# Fitting a minibinder to nucleoid-associated protein L21SP2_3498

The site on L21SP2_3498 is a largely helical surface where methionine, leucine and phenylalanine lie among glutamines and charged residues. A binder has to cover the greasy side chains without leaving their polar neighbours buried and unpartnered.

Target sequence: MNPMDLLKNFGNIQEKLKESQEKMKSIRVTGSAGGDMVRVELSGDMAITGITISPEAVDPDDIDMLQDLIRAAHADALTKIREKLSEEMGSLTGGMDIPPGFMG

The starting minibinder, 64 residues long: MSELKRMFAIIYKAILRKLRRILRELIKREKSGDESVEEYIKIAKEPIRNFPKFAKERLSEFPD

All structures and effects on binding here are computed, not measured, and may be mistaken. Each mutant is made from, and compared with, the best binder so far, called the template.

## I11L/R58Q

In helix 1, I11 touches target M89, T93 and F102. In helix 2, R58 lies against target K18, makes a backbone hydrogen bond with Q21 and pairs with E22. Predicted affinity rises, and both edits enter the template.

L11 meets target L92 and F102, while Q58 gives up the salt bridge but keeps its other partners. Less repulsion from target K18 may help, though neither edit is tested alone.

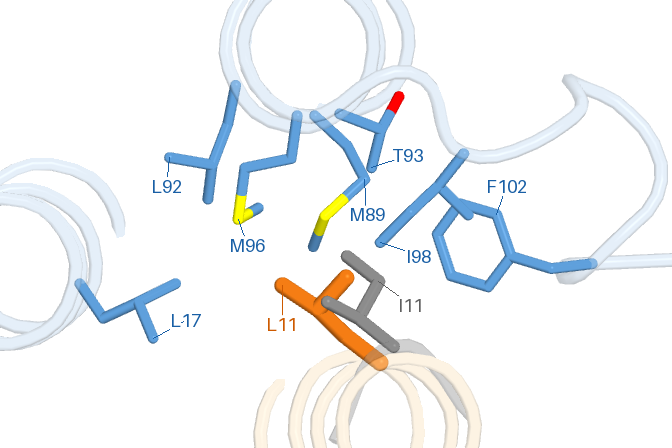
I11L, with the old side chain gray, the new one orange, and target residues including M89, L92 and F102 blue. The close-ups each come from a single predicted structure, whose polar contacts are dashed; the text counts only contacts that most of the models share.

## F8Q/I15W

F8 sits among target Q21, M24, M89 and L92, and I15 among target F10, L17, M96 and I98. The pair is predicted to be strongly deleterious. No reliable complex emerges, perhaps because one greasy cluster receives an amide and the other an oversized ring.

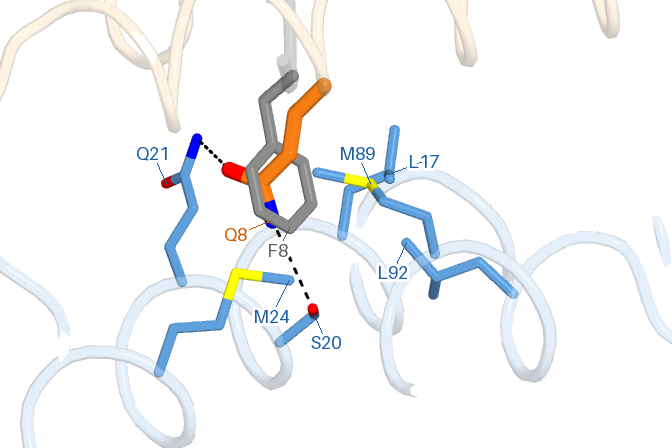
F8Q beside target Q21, M24, M89 and L92.

## M7I/Y12H

M7 reaches target L85, M89 and M103; Y12 touches target L17 and hydrogen-bonds to Q21. Predicted affinity decreases. I7 retains only target M89, and H12 loses the hydrogen bond, suggesting that the replacements lack reach.

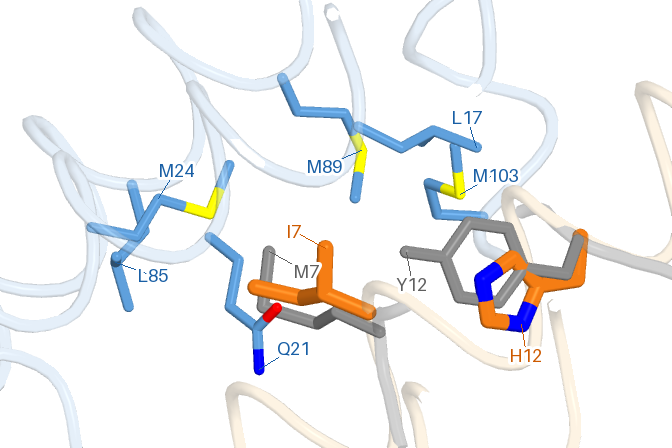
M7I/Y12H with target L17, Q21, L85, M89 and M103.

## L11M/A14Q

L11 contacts target L92 and F102, while A14 grazes target I98. The edits are predicted to be neutral and are not kept. M11 adds target L17, M89 and T93 but leaves F102, plausibly an even trade. Q14 stays peripheral.

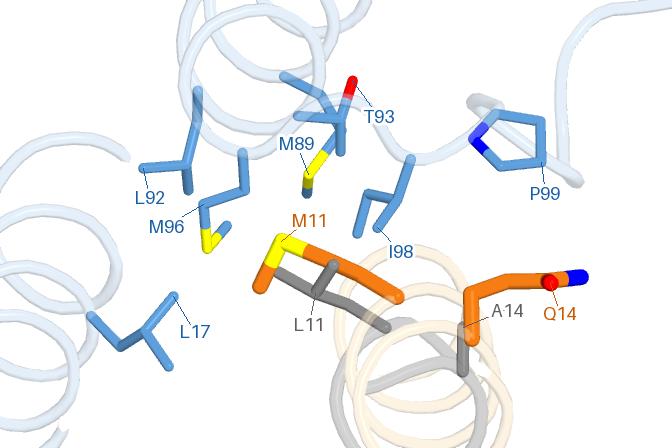
L11M/A14Q near target L17, M89, L92 and I98.

## Q58N/F62N

Q58 meets target K18 and Q21, and loop residue F62 covers target Q21 and K25. Predicted affinity falls steeply. The binder cannot be placed with confidence; the short, polar asparagines may cover too little of this helix.

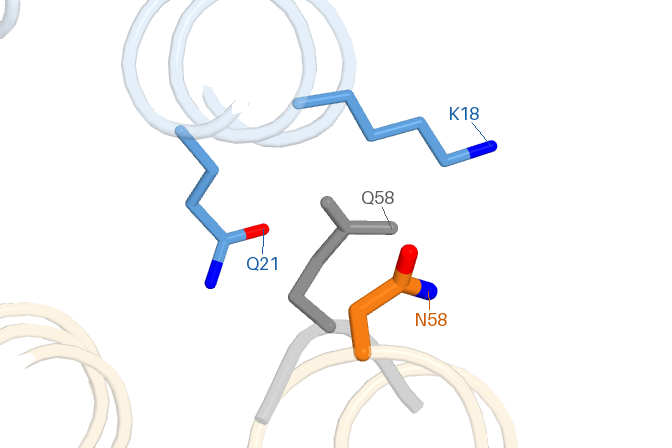
Q58N beside target K18 and Q21.

## F8W/P47D/F51Q

F8 occupies the patch around target M24 and M89. P47 touches target F10, and F51 spans target F10 and L17. The predicted effect is strongly negative. Without a dependable pose, crowding at position 8 and polar groups beside target F10 are only possible causes.

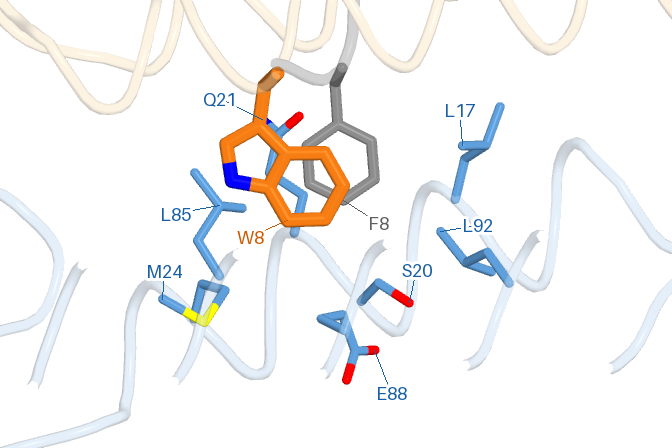
F8W among target L17, Q21, M24 and L92.

## F8N/R29Y

F8 rests on target Q21, M24, M89 and L92, whereas R29 only brushes target M4. Predicted affinity decreases sharply, and no trustworthy pose results. Lost nonpolar contact at position 8 is a plausible reason, but R29Y could contribute.

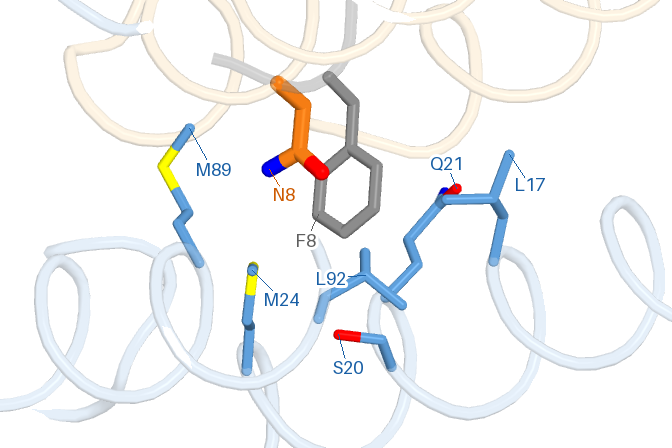
F8N with target Q21, M24, M89 and L92.

## I15E/F54W

I15 links target F10 and L17 with M96 and I98; F54 lies along target Q14, L17 and K18. This mutant is predicted to be highly deleterious. E15 touches only target I13 and L17, W54 only target Q14, and binder I10 and L11 release target F102. Placing a carboxylate in a hydrophobic cluster is probably costly.

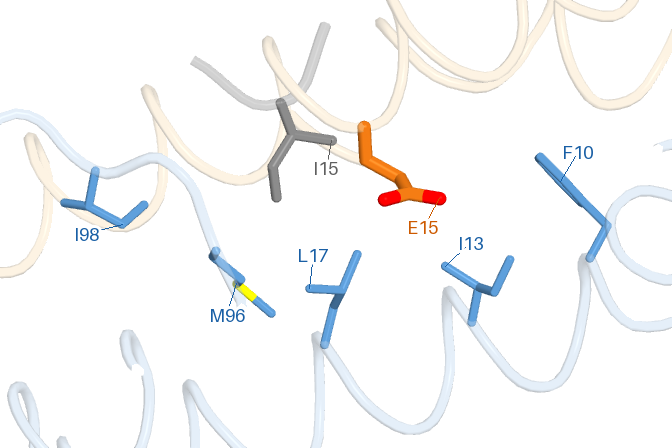
I15E amid target F10, I13, L17, M96 and I98.

## I43L/P47N

In helix 2, I43 touches target L7 and P47 touches target F10. Predicted affinity increases, making this the template.

L43 extends to target K8, and binder Y40 gains target L7. N47 stays against target F10 and hydrogen-bonds to the backbone of L7. Unlike proline, asparagine can donate a hydrogen bond, which may combine with fuller packing to explain the gain.

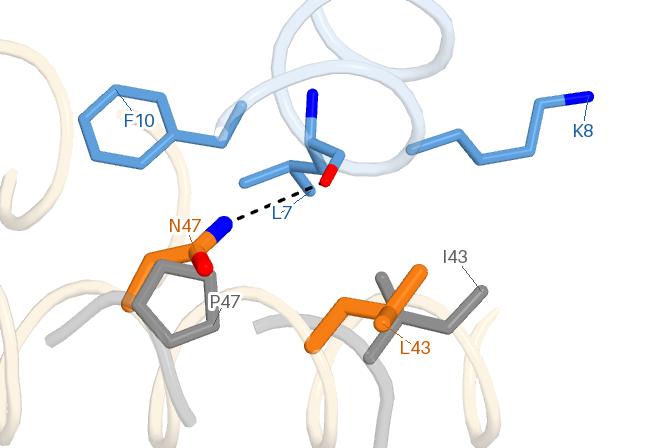
I43L/P47N against target L7, K8 and F10.

## F8Q/I10F

F8 now contacts target Q21, M24 and M89, and I10 contacts target F102. The predicted effect is negative. Q8 hydrogen-bonds to target Q21 but leaves the methionines, while binder F10 stays on target F102. The polar bond apparently does not repay the lost packing.

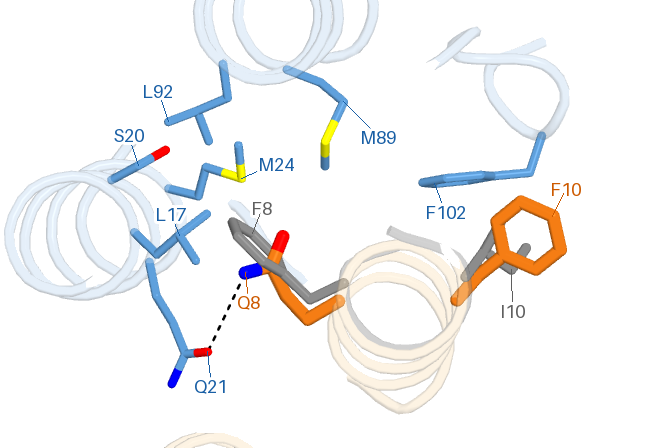
F8Q/I10F with target Q21, M24, M89 and F102.

## I22Y/L26F

Late in helix 1, I22 meets target P3 and L7, and L26 meets target M4. Predicted affinity holds about level, so the template stands. Y22 touches target P3 and L6, and F26 target P3, M4 and L7. Binder K18 loses target L6, so the rings may mostly redistribute contact.

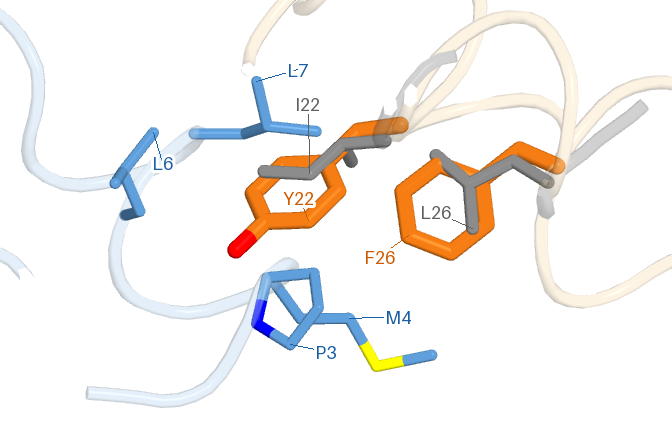
I22Y/L26F over target P3, M4, L6 and L7.

## I10W/L11M

I10 and L11 share target F102, with L11 also reaching target M89 and L92. The predicted effect is negligible, and neither edit is retained. W10 finds no new partner, and M11 again exchanges target F102 for L17 and T93, seemingly without net benefit.

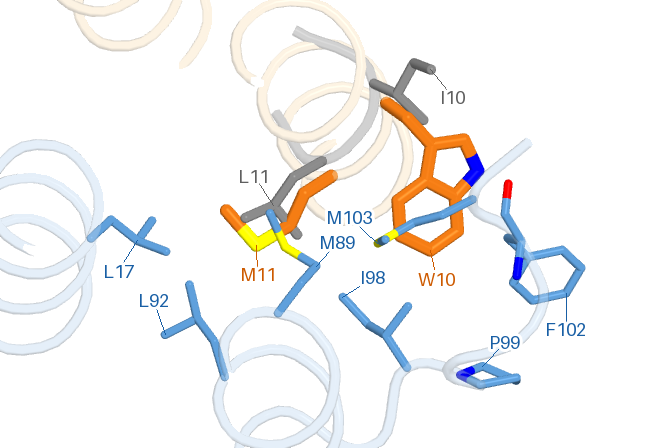
I10W/L11M near target L17, M89, L92 and F102.

## E3I/F8M/F62I

E3 touches target M46 and forms a salt bridge with R82. F8 contacts target Q21, M24 and M89, and F62 target Q21 and K25. The combination is predicted to be beneficial and becomes the template.

I3 nestles against target M46, R82 and L85, M8 preserves the ring's partners, and I62 keeps target Q21. Binder K18 gains a hydrogen bond to the backbone of target M96, and binder P63 reaches target D45. Added hydrophobic burial may outweigh the salt bridge, although no single edit can take the credit.

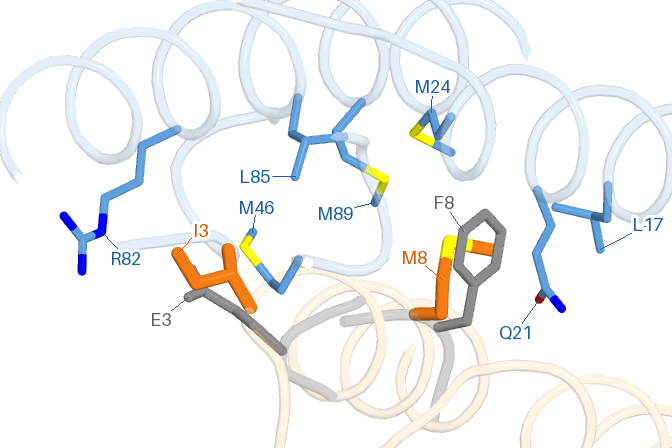
E3I/F8M with target M24, M46, R82, L85 and M89.

## K18L/F51M

Binder K18 touches target L6 and hydrogen-bonds to the backbone of M96 and D97; F51 covers target F10, Q14 and L17. With predicted affinity essentially unchanged, the template stays. L18 contacts target L6 and F102, and M51 only target F10. New nonpolar contacts, including some with target M103, may offset the losses.

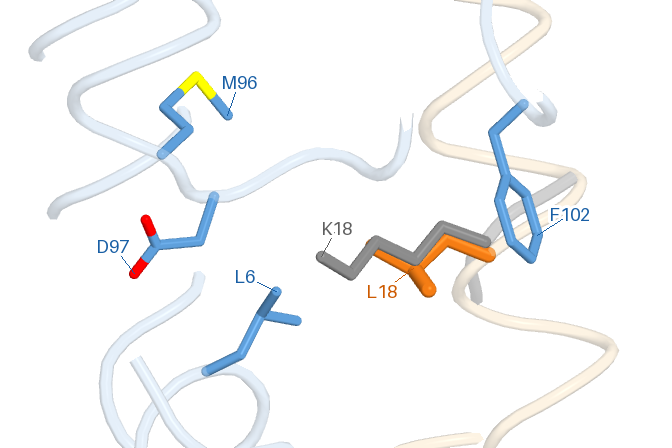
K18L beside target L6, M96, D97 and F102.

## L19K/L59S

L19 leans on target F10, and L59 skims target Q21. Predicted affinity falls a long way. The binding geometry is uncertain, but a charge beside target F10 could be unfavourable, and serine could weaken helix 2.

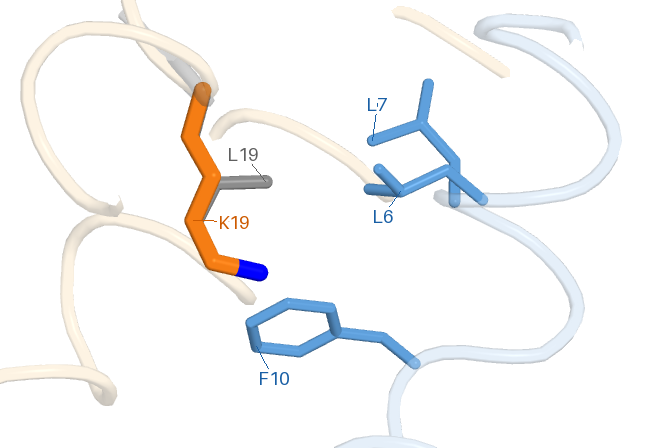
L19K overlaid on the template's pose, with target L6, L7 and F10.

## I3M/I15M/Q58F

I3 contacts target M46, R82 and L85; I15 target F10, L17, M96 and I98; and Q58 target K18 and Q21. Together the edits are predicted to be strongly deleterious.

The binder shifts. M3 keeps the same partners, M15 swaps target I98 for K16, and F58 lies on target Q14, L17 and K18 without the bond to Q21. Helix 1 also loses contacts with target L85, M89 and F102, suggesting a poorer overall fit.

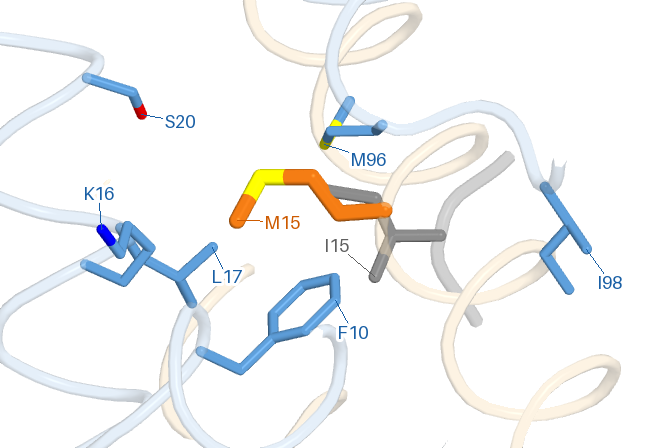
I15M among target F10, K16, L17, M96 and I98.

## M7Y/A14L

M7 lies on target L85, M89 and M103, while A14 scarcely reaches target I98. Predicted affinity falls. Y7 keeps those partners and hydrogen-bonds to target S86, and L14 engages target I98 and F102. Although binder M8 loses target Q21, the contacts do not readily explain the result.

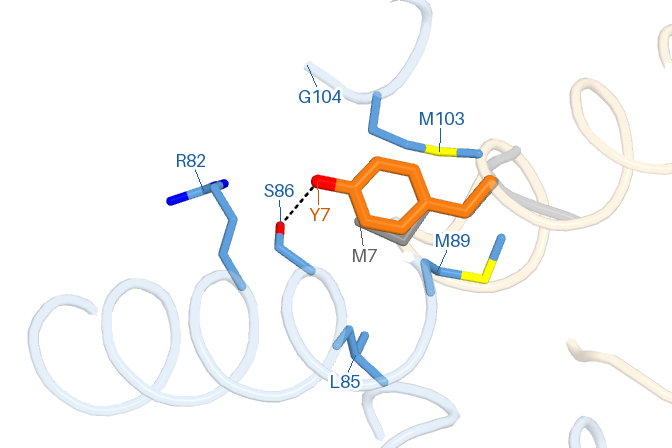
M7Y with target L85, S86, M89 and M103.

## L4Y/Q58N

L4 fits against target M24, K25 and L85, and Q58 against target K18 and Q21. The predicted effect is large and negative. Y4 loses target K25, binder I15 loses target I98, and N58 hydrogen-bonds to target K18 while retaining Q21. Tyrosine may be too bulky, but both mutants carrying Q58N fare badly, so the cause is unresolved.

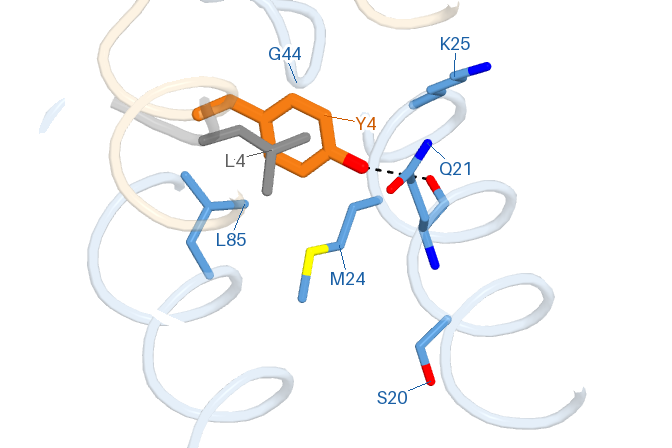
L4Y near target M24, K25 and L85.

## The resulting design

The best design carries E3I/F8M/I11L/I43L/P47N/R58Q/F62I. Its predicted affinity is far above that of the start, and its interface is modelled with confidence.

Final sequence: MSILKRMMAILYKAILRKLRRILRELIKREKSGDESVEEYIKLAKENIRNFPKFAKEQLSEIPD

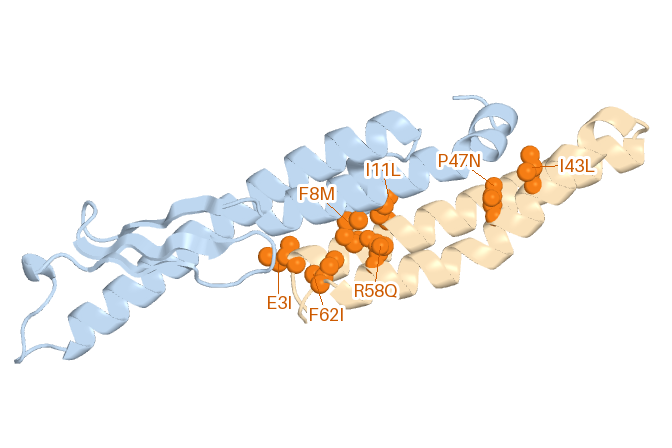
The final complex, with the target pale blue, the binder pale orange and side chains that differ from the start as orange spheres.

## What this target wants

The predictions favor an aliphatic face on binder helix 1. I3, L4, M7, M8 and L11 cover the surface around target M24, M46, L85 and M89, while I15 and L19 meet target F10. Position 8 accommodates methionine or phenylalanine, and position 11 leucine or methionine. Aromatic rings at 10, 22 and 26 appear tolerated without advantage.

On helix 2, Y40, L43, F51 and F54 extend the nonpolar cover. The favored polar contacts are uncharged: Y12 and Q58 with target Q21, and N47 with the backbone of target L7.

Because the edits come in groups, warnings about single positions are inferences. The predictions disfavor amides or tryptophan at binder position 8, charge at 15 or 19, larger replacements for L4 or I15, isoleucine or tyrosine at 7, and asparagine or phenylalanine at 58. They favor nonpolar side chains sized to fit, with hydrogen bonds added where the surrounding packing survives.